Engineer: How does an antibody grip a surface that mixes acidic and basic side chains with exposed rings and loop backbone? The target is a bacterial DUF433 domain-containing protein.

Target: MRFNDECLTIERLVYRENESMKEQELLKRITFNPDIFSGKPIIRGHRIAVEHILGMLVAGDSIESLLDAYPYLEKEDILACLAYAHRMVAHERVEITV

Starting antibody Fv: VH: EVQLVESGGGLVKPGGSLRLSCAASGFTFSNRLMHWVRQTPEKRLEWVATIRHDGSRTYFPDSVKGRFTISRDNAKNSLYLQMNSLRAEDTAVYYCARDGYDYDEDYEQYIDVWGQGTTVTVSS VL: DIVMTQTPLSLSVTPGQPASISCKSSQRLDNEFLDAEVNWYLQKPGQSPQLLIYYVSDRFSGVPDRFSGSGSGTDFTLKISRVEAEDVGVYYCMQQTGSPITFGGGTKVEIK

In silico complex, binder last:
């Protein structure tokens, strides 16, 4: 038995579990309402889609610039959008066809 | 009943300072985005400041940025506007305003309740 | 800054007749993932503004159903189906979609 290898493995498992718990708490900020954007994911019931926030980030906006633009949002809401995208990629295969 | 009562308005010379207060009642003040909005003598409405429910961020238009400060005391259900380096164009009726956004209820964002206003006159 | 342009500047209405107020923004306020945050306020003589309509078309609590809002993109409208004496005052549109928050110049409504 390699003592250092086993200890590192335990630490990796604890680290991975802590990240999953943080991601689960962030994902609580993502809500769905069939009357808003046909049930697409939105942020804490607001009429702003996760896709909008992700699109702004892709266009080069920073988290700070988004927080300046939307006073009802907080950093965790932006991270929740990223966590949602991360979960979608982790659970679904993306087939890139050209 | 929801009430917002402004105070602290008056006559002040250009370059002077004034502090406005707003006493809130009838709702959970500590959960709400709060605003200051002013109405000029020409009856134009101008947004002046916004503060998050916990005071963690504040927002201002360029016309007052660096001169005005918004703050809140959630234990006293009070909103404040500190106005420094006042100019003639700051002459207005200043309204305390509540947002429909409630941090715990996920309400929709809109300015829904206005106080009665307090008059600020900046004149030589 | 997003400029909100209201027309007309004033409106004289015979009691019981409809009224329509236009508000045009200098840029598009919505897309497929973001609803426009356009509100309408009434300031009656000697009073502070009161909310009528939020999110373009949603009627605030206690507002009579003769008030309706509509619009999209850059063009937004407030309609009063039958104007009553209590509807006299100045109407303001406002947008909260973009920073800074900006208001229209107001439309004065009178009974003739």
């Amino acid at each position: 038995m390699r003592f250092n290898d086993e200890c590192l493995t335990i630490e990796r498992l604890v680290y991975r579990e802590n990240e999953s718990m943080k991601e689960q708490e962030l994902l609580k900020r993502i809500t769905f309402n069939p009357d808003i954007f046909s049930g697409k994911p939105i942020i804490r019931g607001h009429r702003i889609a996760v896709e909008h926030i992700l699109g702004m980030l892709v266009a080069g906006d920073s988290i700070e610039s988004l927080l300046d633009a939307y006073p009802y949002l907080e950093k965790e809401d932006i991270l929740a959008c990223l966590a949602y995208a991360h979960r979608m990629v982790a659970h679904e295969r993306v087939e890139i066809t050209v | 009943e929801v009430q917002l009562v402004e105070s602290g308005g008056g006559l002040v010379k250009p370059g002077g300072s004034l502090r406005l207060s707003c006493a809130a009642s009838g709702f959970t003040f500590s959960n709400r985005l709060m605003h200051w909005v002013r109405q000029t003598p020409e009856k134009r409405l101008e947004w002046v400041a916004t503060i998050r429910h916990d005071g963690s961020r504040t927002y201002f238009p360029d016309s007052v940025k660096g001169r005005f400060t918004i703050s809140r005391d959630n234990a006293k259900n009070s909103l404040y506007l500190q106005m420094n380096s006042l100019r003639a164009e700051d002459t207005a009726v200043y309204y305390c305003a509540r947002d429909g956004y409630d941090y715990d209820e996920d309400y929709e964002q809109y300015i829904d309740v206005w106080g009665q206003g307090t008059t600020v006159t900046v004149s030589s | 800054d997003i400029v909100m342009t209201q027309t007309p500047l004033s409106l004289s209405v015979t009691p019981g007749q409809p009224a329509s107020i236009s508000c045009k923004s200098s840029q598009r306020l919505d897309n497929e993932f973001l609803d426009a945050e356009v509100n309408w306020y009434l300031q009656k003589p000697g009073q502070s503004p009161q909310l009528l309509i939020y999110y373009v078309s949603d009627r605030f609590s206690g507002v009579p159903d003769r008030f309706s809002g509509s619009g999209s993109g850059t063009d937004f409208t407030l309609k009063i189906s039958r104007v009553e004496a209590e509807d006299v005052g100045v109407y303001y549109c406002m947008q909260q979609t973009g920073s800074p928050i900006t208001f229209g110049g107001g439309t004065k409504v009178e009974i003739k």

Analyst: It has to match charge and shape together. All structures and outcomes here are computed predictions of binding, not measurements. Numbering runs sequentially along each chain.

Engineer: What about light-chain E32->D? The glutamate only grazes target F37.

Analyst: Predicted affinity is essentially unchanged, so the start remains the current lead. Aspartate also grazes F37, and light-chain D35 gains a backbone hydrogen bond with target R47. The acid's length seems unimportant here.

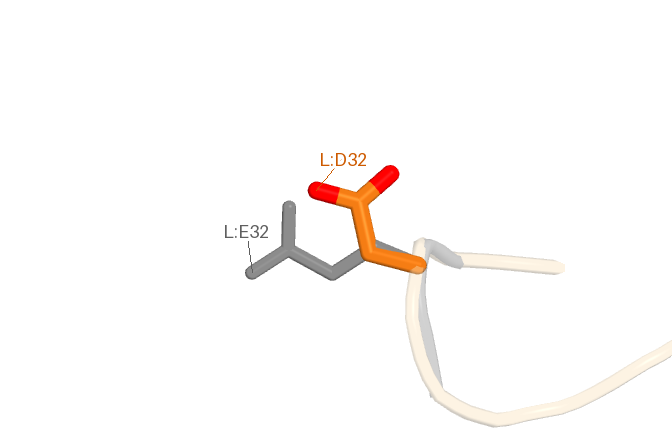
Light-chain E32->D, with the old side chain gray and the new orange; target residues, blue in other close-ups, are too distant to appear. In every panel, a dashed line is a polar contact in that particular model; some don't hold up in repeat predictions, and the text doesn't count them.

Engineer: And heavy-chain Y101->R + E108->I? The tyrosine rests against target H46 and Y72, and the glutamate forms a salt bridge with target R47.

Analyst: The pair is predicted to be damaging and is dropped. No reliable pose emerges, but removing an acid and adding a base near R47 may be electrostatically unfavorable.

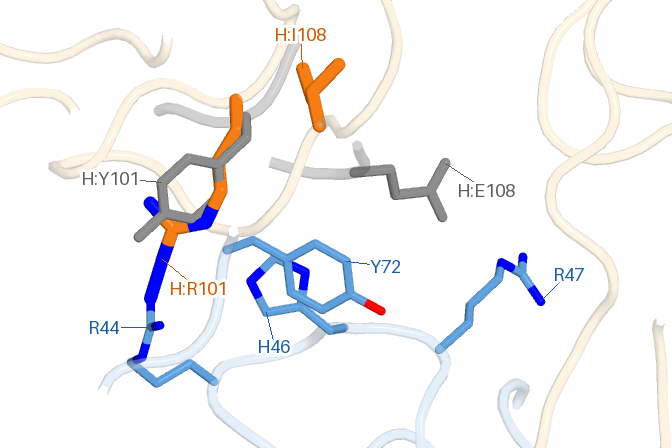
Heavy-chain Y101->R + E108->I with target R44, H46, R47 and Y72.

Engineer: Heavy-chain L33 touches target P71. What does L33->M do?

Analyst: Predicted affinity is higher, making this candidate the current lead. Methionine contacts both P71 and target Y72, probably because its longer, flexible chain can span both rings.

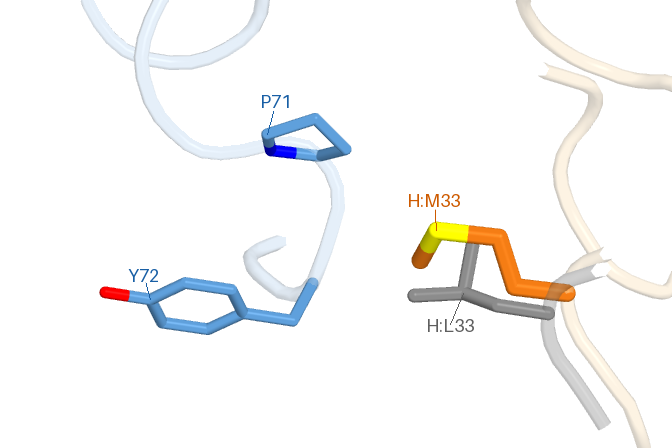
Heavy-chain L33->M with target P71 and Y72.

Engineer: How about light-chain E37->S, where the glutamate brushes target Y72?

Analyst: That replacement is predicted to be advantageous and is carried forward. Serine makes no lasting target contact, but light-chain S99 now meets target P71, and backbone hydrogen bonds join light-chain D35 to target R47 and light-chain S99 to target A69. Removing a bulky charge may let neighboring loops settle closer.

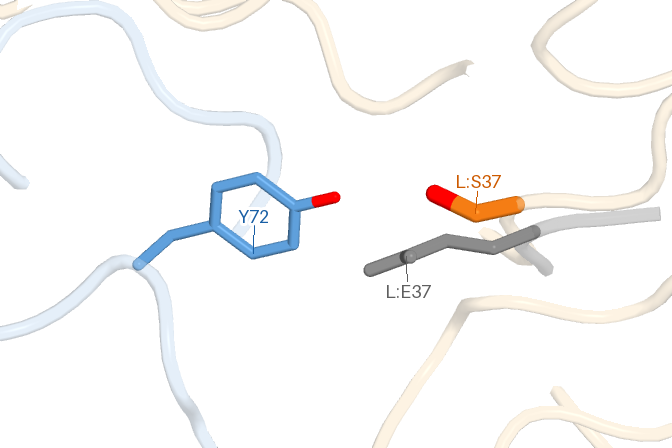
Light-chain E37->S with target Y72.

Engineer: Take light-chain F33->Y + L34->I. F33 lies against target K40, A49, E51 and H52, and L34 against target I48 and H52.

Analyst: Predicted affinity is lower, so neither is kept. Tyrosine retains a backbone bond to A49 but loses K40, isoleucine trades H52 for target Y70, and light-chain S99 leaves target P71. The loop may sit differently, though this pair cannot show which replacement is responsible.

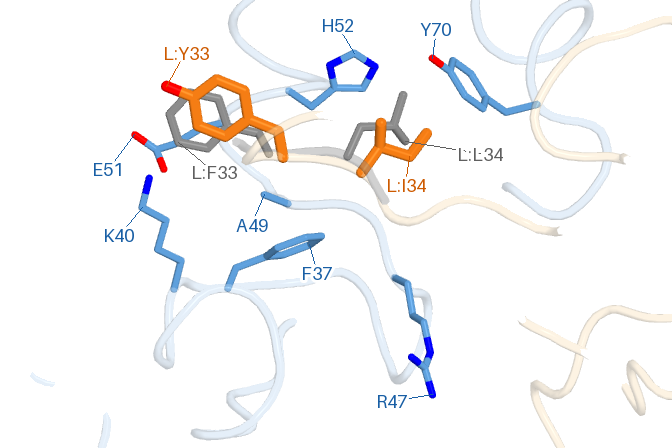
Light-chain F33->Y + L34->I with target K40, A49, E51, H52 and Y70.

Engineer: Light-chain G98 makes slight contact with target A69. What about G98->Q?

Analyst: It is predicted to be tolerated, without displacing the current lead. Glutamine merely skims target A69 and Y70, apparently adding little.

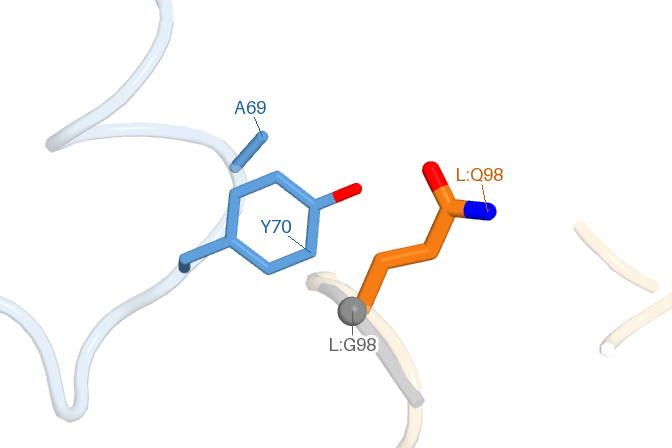
Light-chain G98->Q with target A69 and Y70.

Engineer: And heavy-chain Y101->G + Y107->N? Y101 now hydrogen-bonds to target R44 and touches H46 and Y72. Y107 lies against target R44 and H46, its backbone bonding to H46.

Analyst: Predicted affinity is higher, and both enter the current lead. Glycine makes no stable contact. Asparagine keeps the contacts of Y107, adding target G45 and a hydrogen bond to the R44 backbone. Heavy-chain Q109 reaches H46, although heavy-chain R52 comes near the like-charged R44. Smaller residues may help CDR-H3 follow the target loop, but neither earns credit alone.

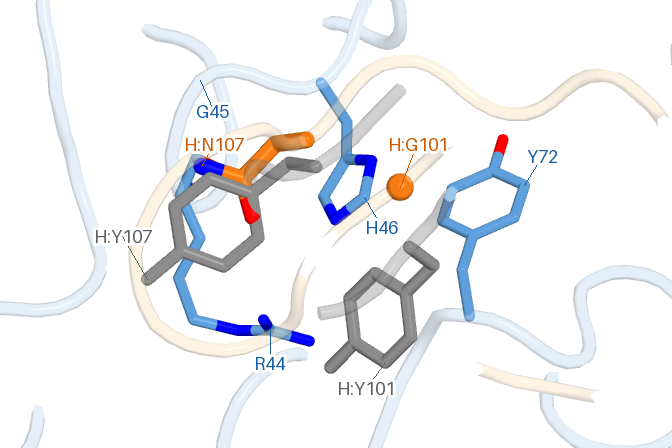
Heavy-chain Y101->G + Y107->N with target R44, G45, H46 and Y72.

Engineer: What of light-chain L34->W + G98->V? The leucine sits against target I48 and H52, while the glycine skims target A69 and Y70.

Analyst: This candidate is predicted to be severely damaging and is set aside. Tryptophan keeps the leucine's partners, valine has no lasting contact, and light-chain F33 loses target K40. Those changes hardly explain so large a drop; crowding or backbone strain is possible.

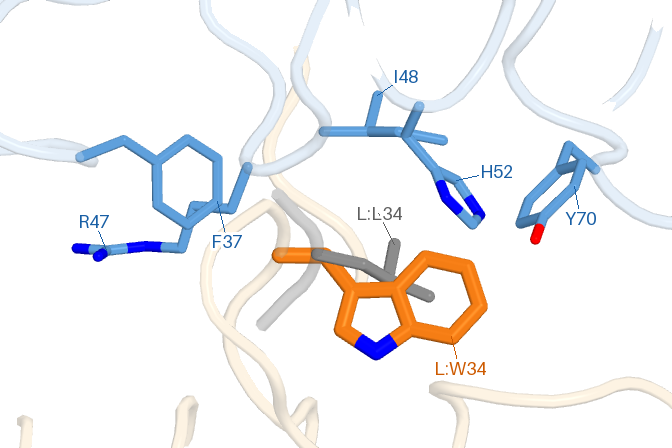
Light-chain L34->W with target F37, R47, I48, H52 and Y70.

Engineer: Consider heavy-chain M33->V + light-chain E32->Y. The methionine spans target P71 and Y72, and the glutamate grazes target F37.

Analyst: Predicted affinity is far lower, and the current lead stands. There is no dependable pose to interpret. Valine may lack methionine's reach, but the tyrosine could also contribute.

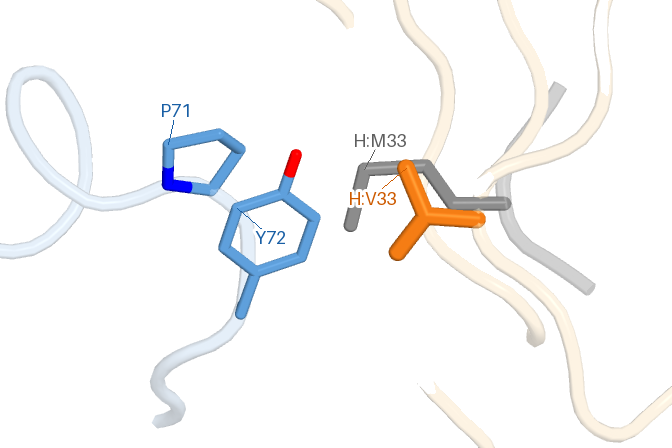
Heavy-chain M33->V with target P71 and Y72.

Engineer: What about heavy-chain N107->D + light-chain S99->D? N107 follows target R44, G45 and H46, while S99 bonds to the target A69 backbone and touches P71.

Analyst: Together they are predicted to be highly damaging, so neither stays. Heavy-chain D107 only brushes H46, and light-chain D99 disengages. Heavy-chain D106 gains a salt bridge to R44, and heavy-chain R52 is no longer near that arginine, but better charge pairing apparently cannot replace the close backbone contacts.

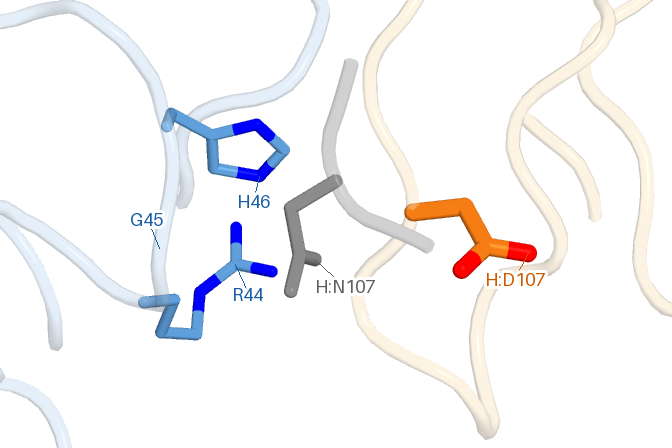
Heavy-chain N107->D with target R44, G45 and H46.

Engineer: And light-chain F33->Y alone? The phenylalanine still contacts target K40, A49, E51 and H52.

Analyst: Predicted affinity is about the same, and the current lead keeps phenylalanine. Tyrosine preserves those contacts and adds a hydrogen bond to E51, perhaps offset by the cost of shedding water. This suggests light-chain L34->I, or the combination, caused the earlier loss, though the background has since changed.

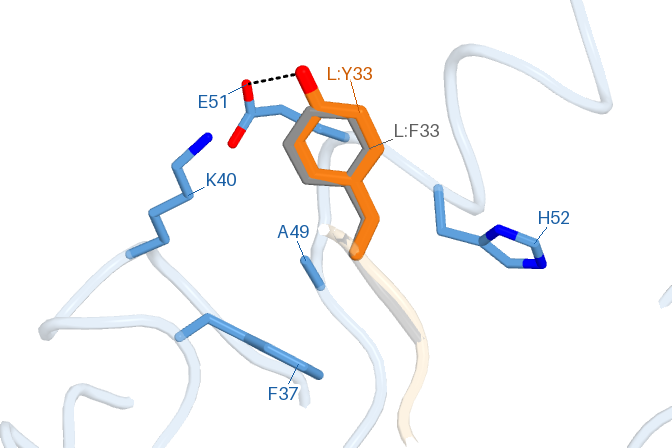
Light-chain F33->Y with target F37, K40, A49, E51 and H52.

Engineer: What happens with light-chain L34->G, at the contact with target I48 and H52?

Analyst: Predicted affinity is much lower, so leucine stays. The pose is too uncertain to read, but glycine probably sacrifices hydrophobic contact and loosens the loop.

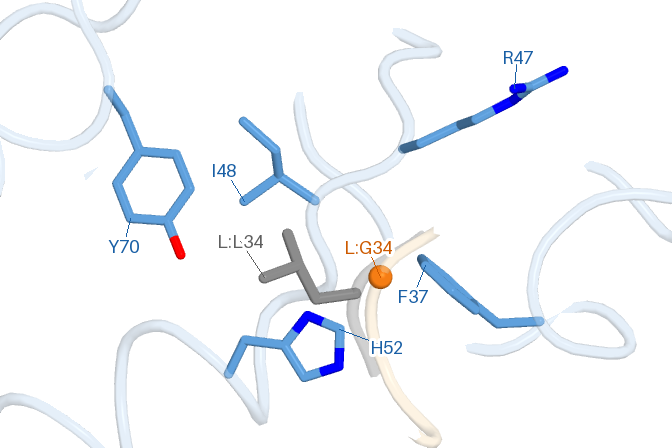
Light-chain L34->G with target F37, R47, I48, H52 and Y70.

Engineer: How does light-chain F33->I + D35->Y fare? F33 covers target K40, A49, E51 and H52. D35 touches target F37 and holds R47 by a salt bridge and a backbone bond.

Analyst: It is predicted to be very damaging and is discarded. Isoleucine loses K40. Tyrosine still touches F37 and R47 and bonds to the backbone of the target's own D35, but both polar links to R47 disappear. Light-chain S99 also leaves target P71. Lost charge pairing and ring contact may both matter.

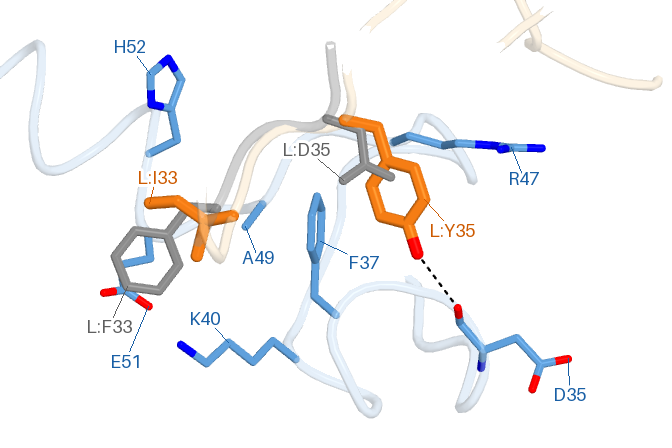
Light-chain F33->I + D35->Y with target D35, F37, K40, R47 and H52.

Engineer: And light-chain F33->I + D35->Q, starting from those same contacts?

Analyst: Predicted affinity is again far lower, leaving the current lead in place. Isoleucine loses target K40 and the backbone bond to A49. Glutamine hydrogen-bonds to target R47 without the salt bridge or backbone link, and heavy-chain N107 loses much of its contact. A neutral amide may substitute poorly for the acid, but the isoleucine shared by both candidates could also be responsible.

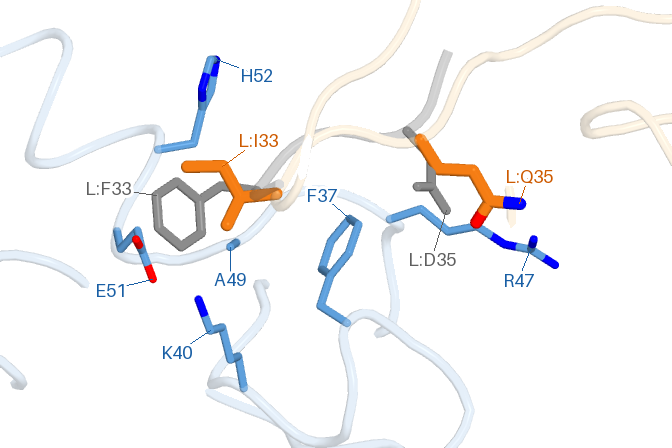
Light-chain F33->I + D35->Q with target F37, K40, R47, A49 and H52.

Engineer: Heavy-chain R52 pairs with target E74 and bonds to the backbone of P71 and L73, while sitting near target R44. What does R52->N do?

Analyst: It is predicted to be damaging, so arginine stays. Asparagine makes no persistent contact, probably being too short. The arginine's bonds appear to outweigh any repulsion from R44.

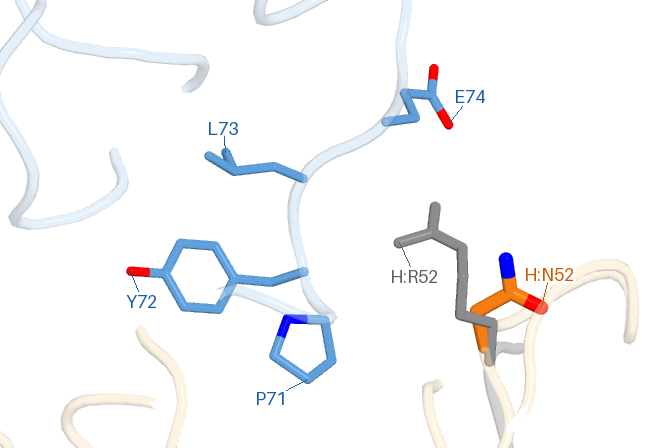
Heavy-chain R52->N with target P71, Y72, L73 and E74.

Engineer: Which candidate ranks highest overall?

Analyst: The one carrying heavy-chain L33->M + Y101->G + Y107->N and light-chain E37->S. Its predicted affinity is far higher than the start's, with moderate confidence in the modelled interface.

Its sequence: VH: EVQLVESGGGLVKPGGSLRLSCAASGFTFSNRMMHWVRQTPEKRLEWVATIRHDGSRTYFPDSVKGRFTISRDNAKNSLYLQMNSLRAEDTAVYYCARDGGDYDEDNEQYIDVWGQGTTVTVSS VL: DIVMTQTPLSLSVTPGQPASISCKSSQRLDNEFLDASVNWYLQKPGQSPQLLIYYVSDRFSGVPDRFSGSGSGTDFTLKISRVEAEDVGVYYCMQQTGSPITFGGGTKVEIK

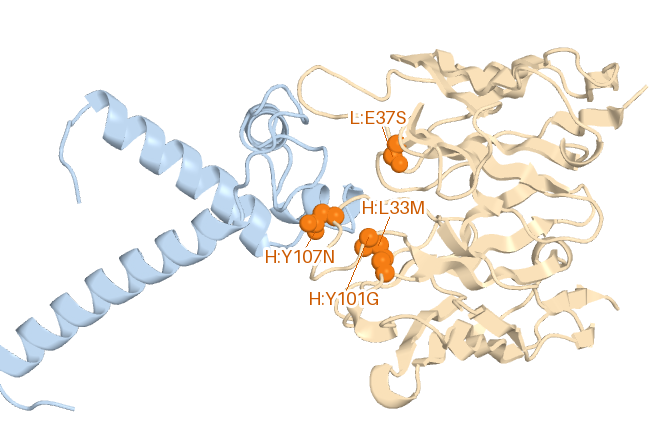
The whole final complex, with the target pale blue, the binder pale orange and side chains that differ from the start as orange spheres.

Engineer: So what does this target want from a binder?

Analyst: On the light chain, the predictions favor an aromatic ring at 33 against target K40 and H52, leucine at 34 against target I48, and small serine at 37. Target R47 is met by acids: light-chain D35 and D58, and heavy-chain E108.

Around target P71, they favor flexible, hydrophobic heavy-chain M33 and long, positive heavy-chain R52, which reaches target E74. Light-chain S99 supplies a backbone bond nearby, and heavy-chain R57, never varied, pairs with target E64 and D68. Along target R44 to H46, they favor the neutral amide of heavy-chain N107 together with G101.

They argue against stripping the side chain from light-chain 34 or shortening heavy-chain R52 to asparagine. With less certainty, because the replacements come in pairs, they also disfavor reshaping light-chain 34, removing acids around target R47, and placing new acids where the binder meets target backbone.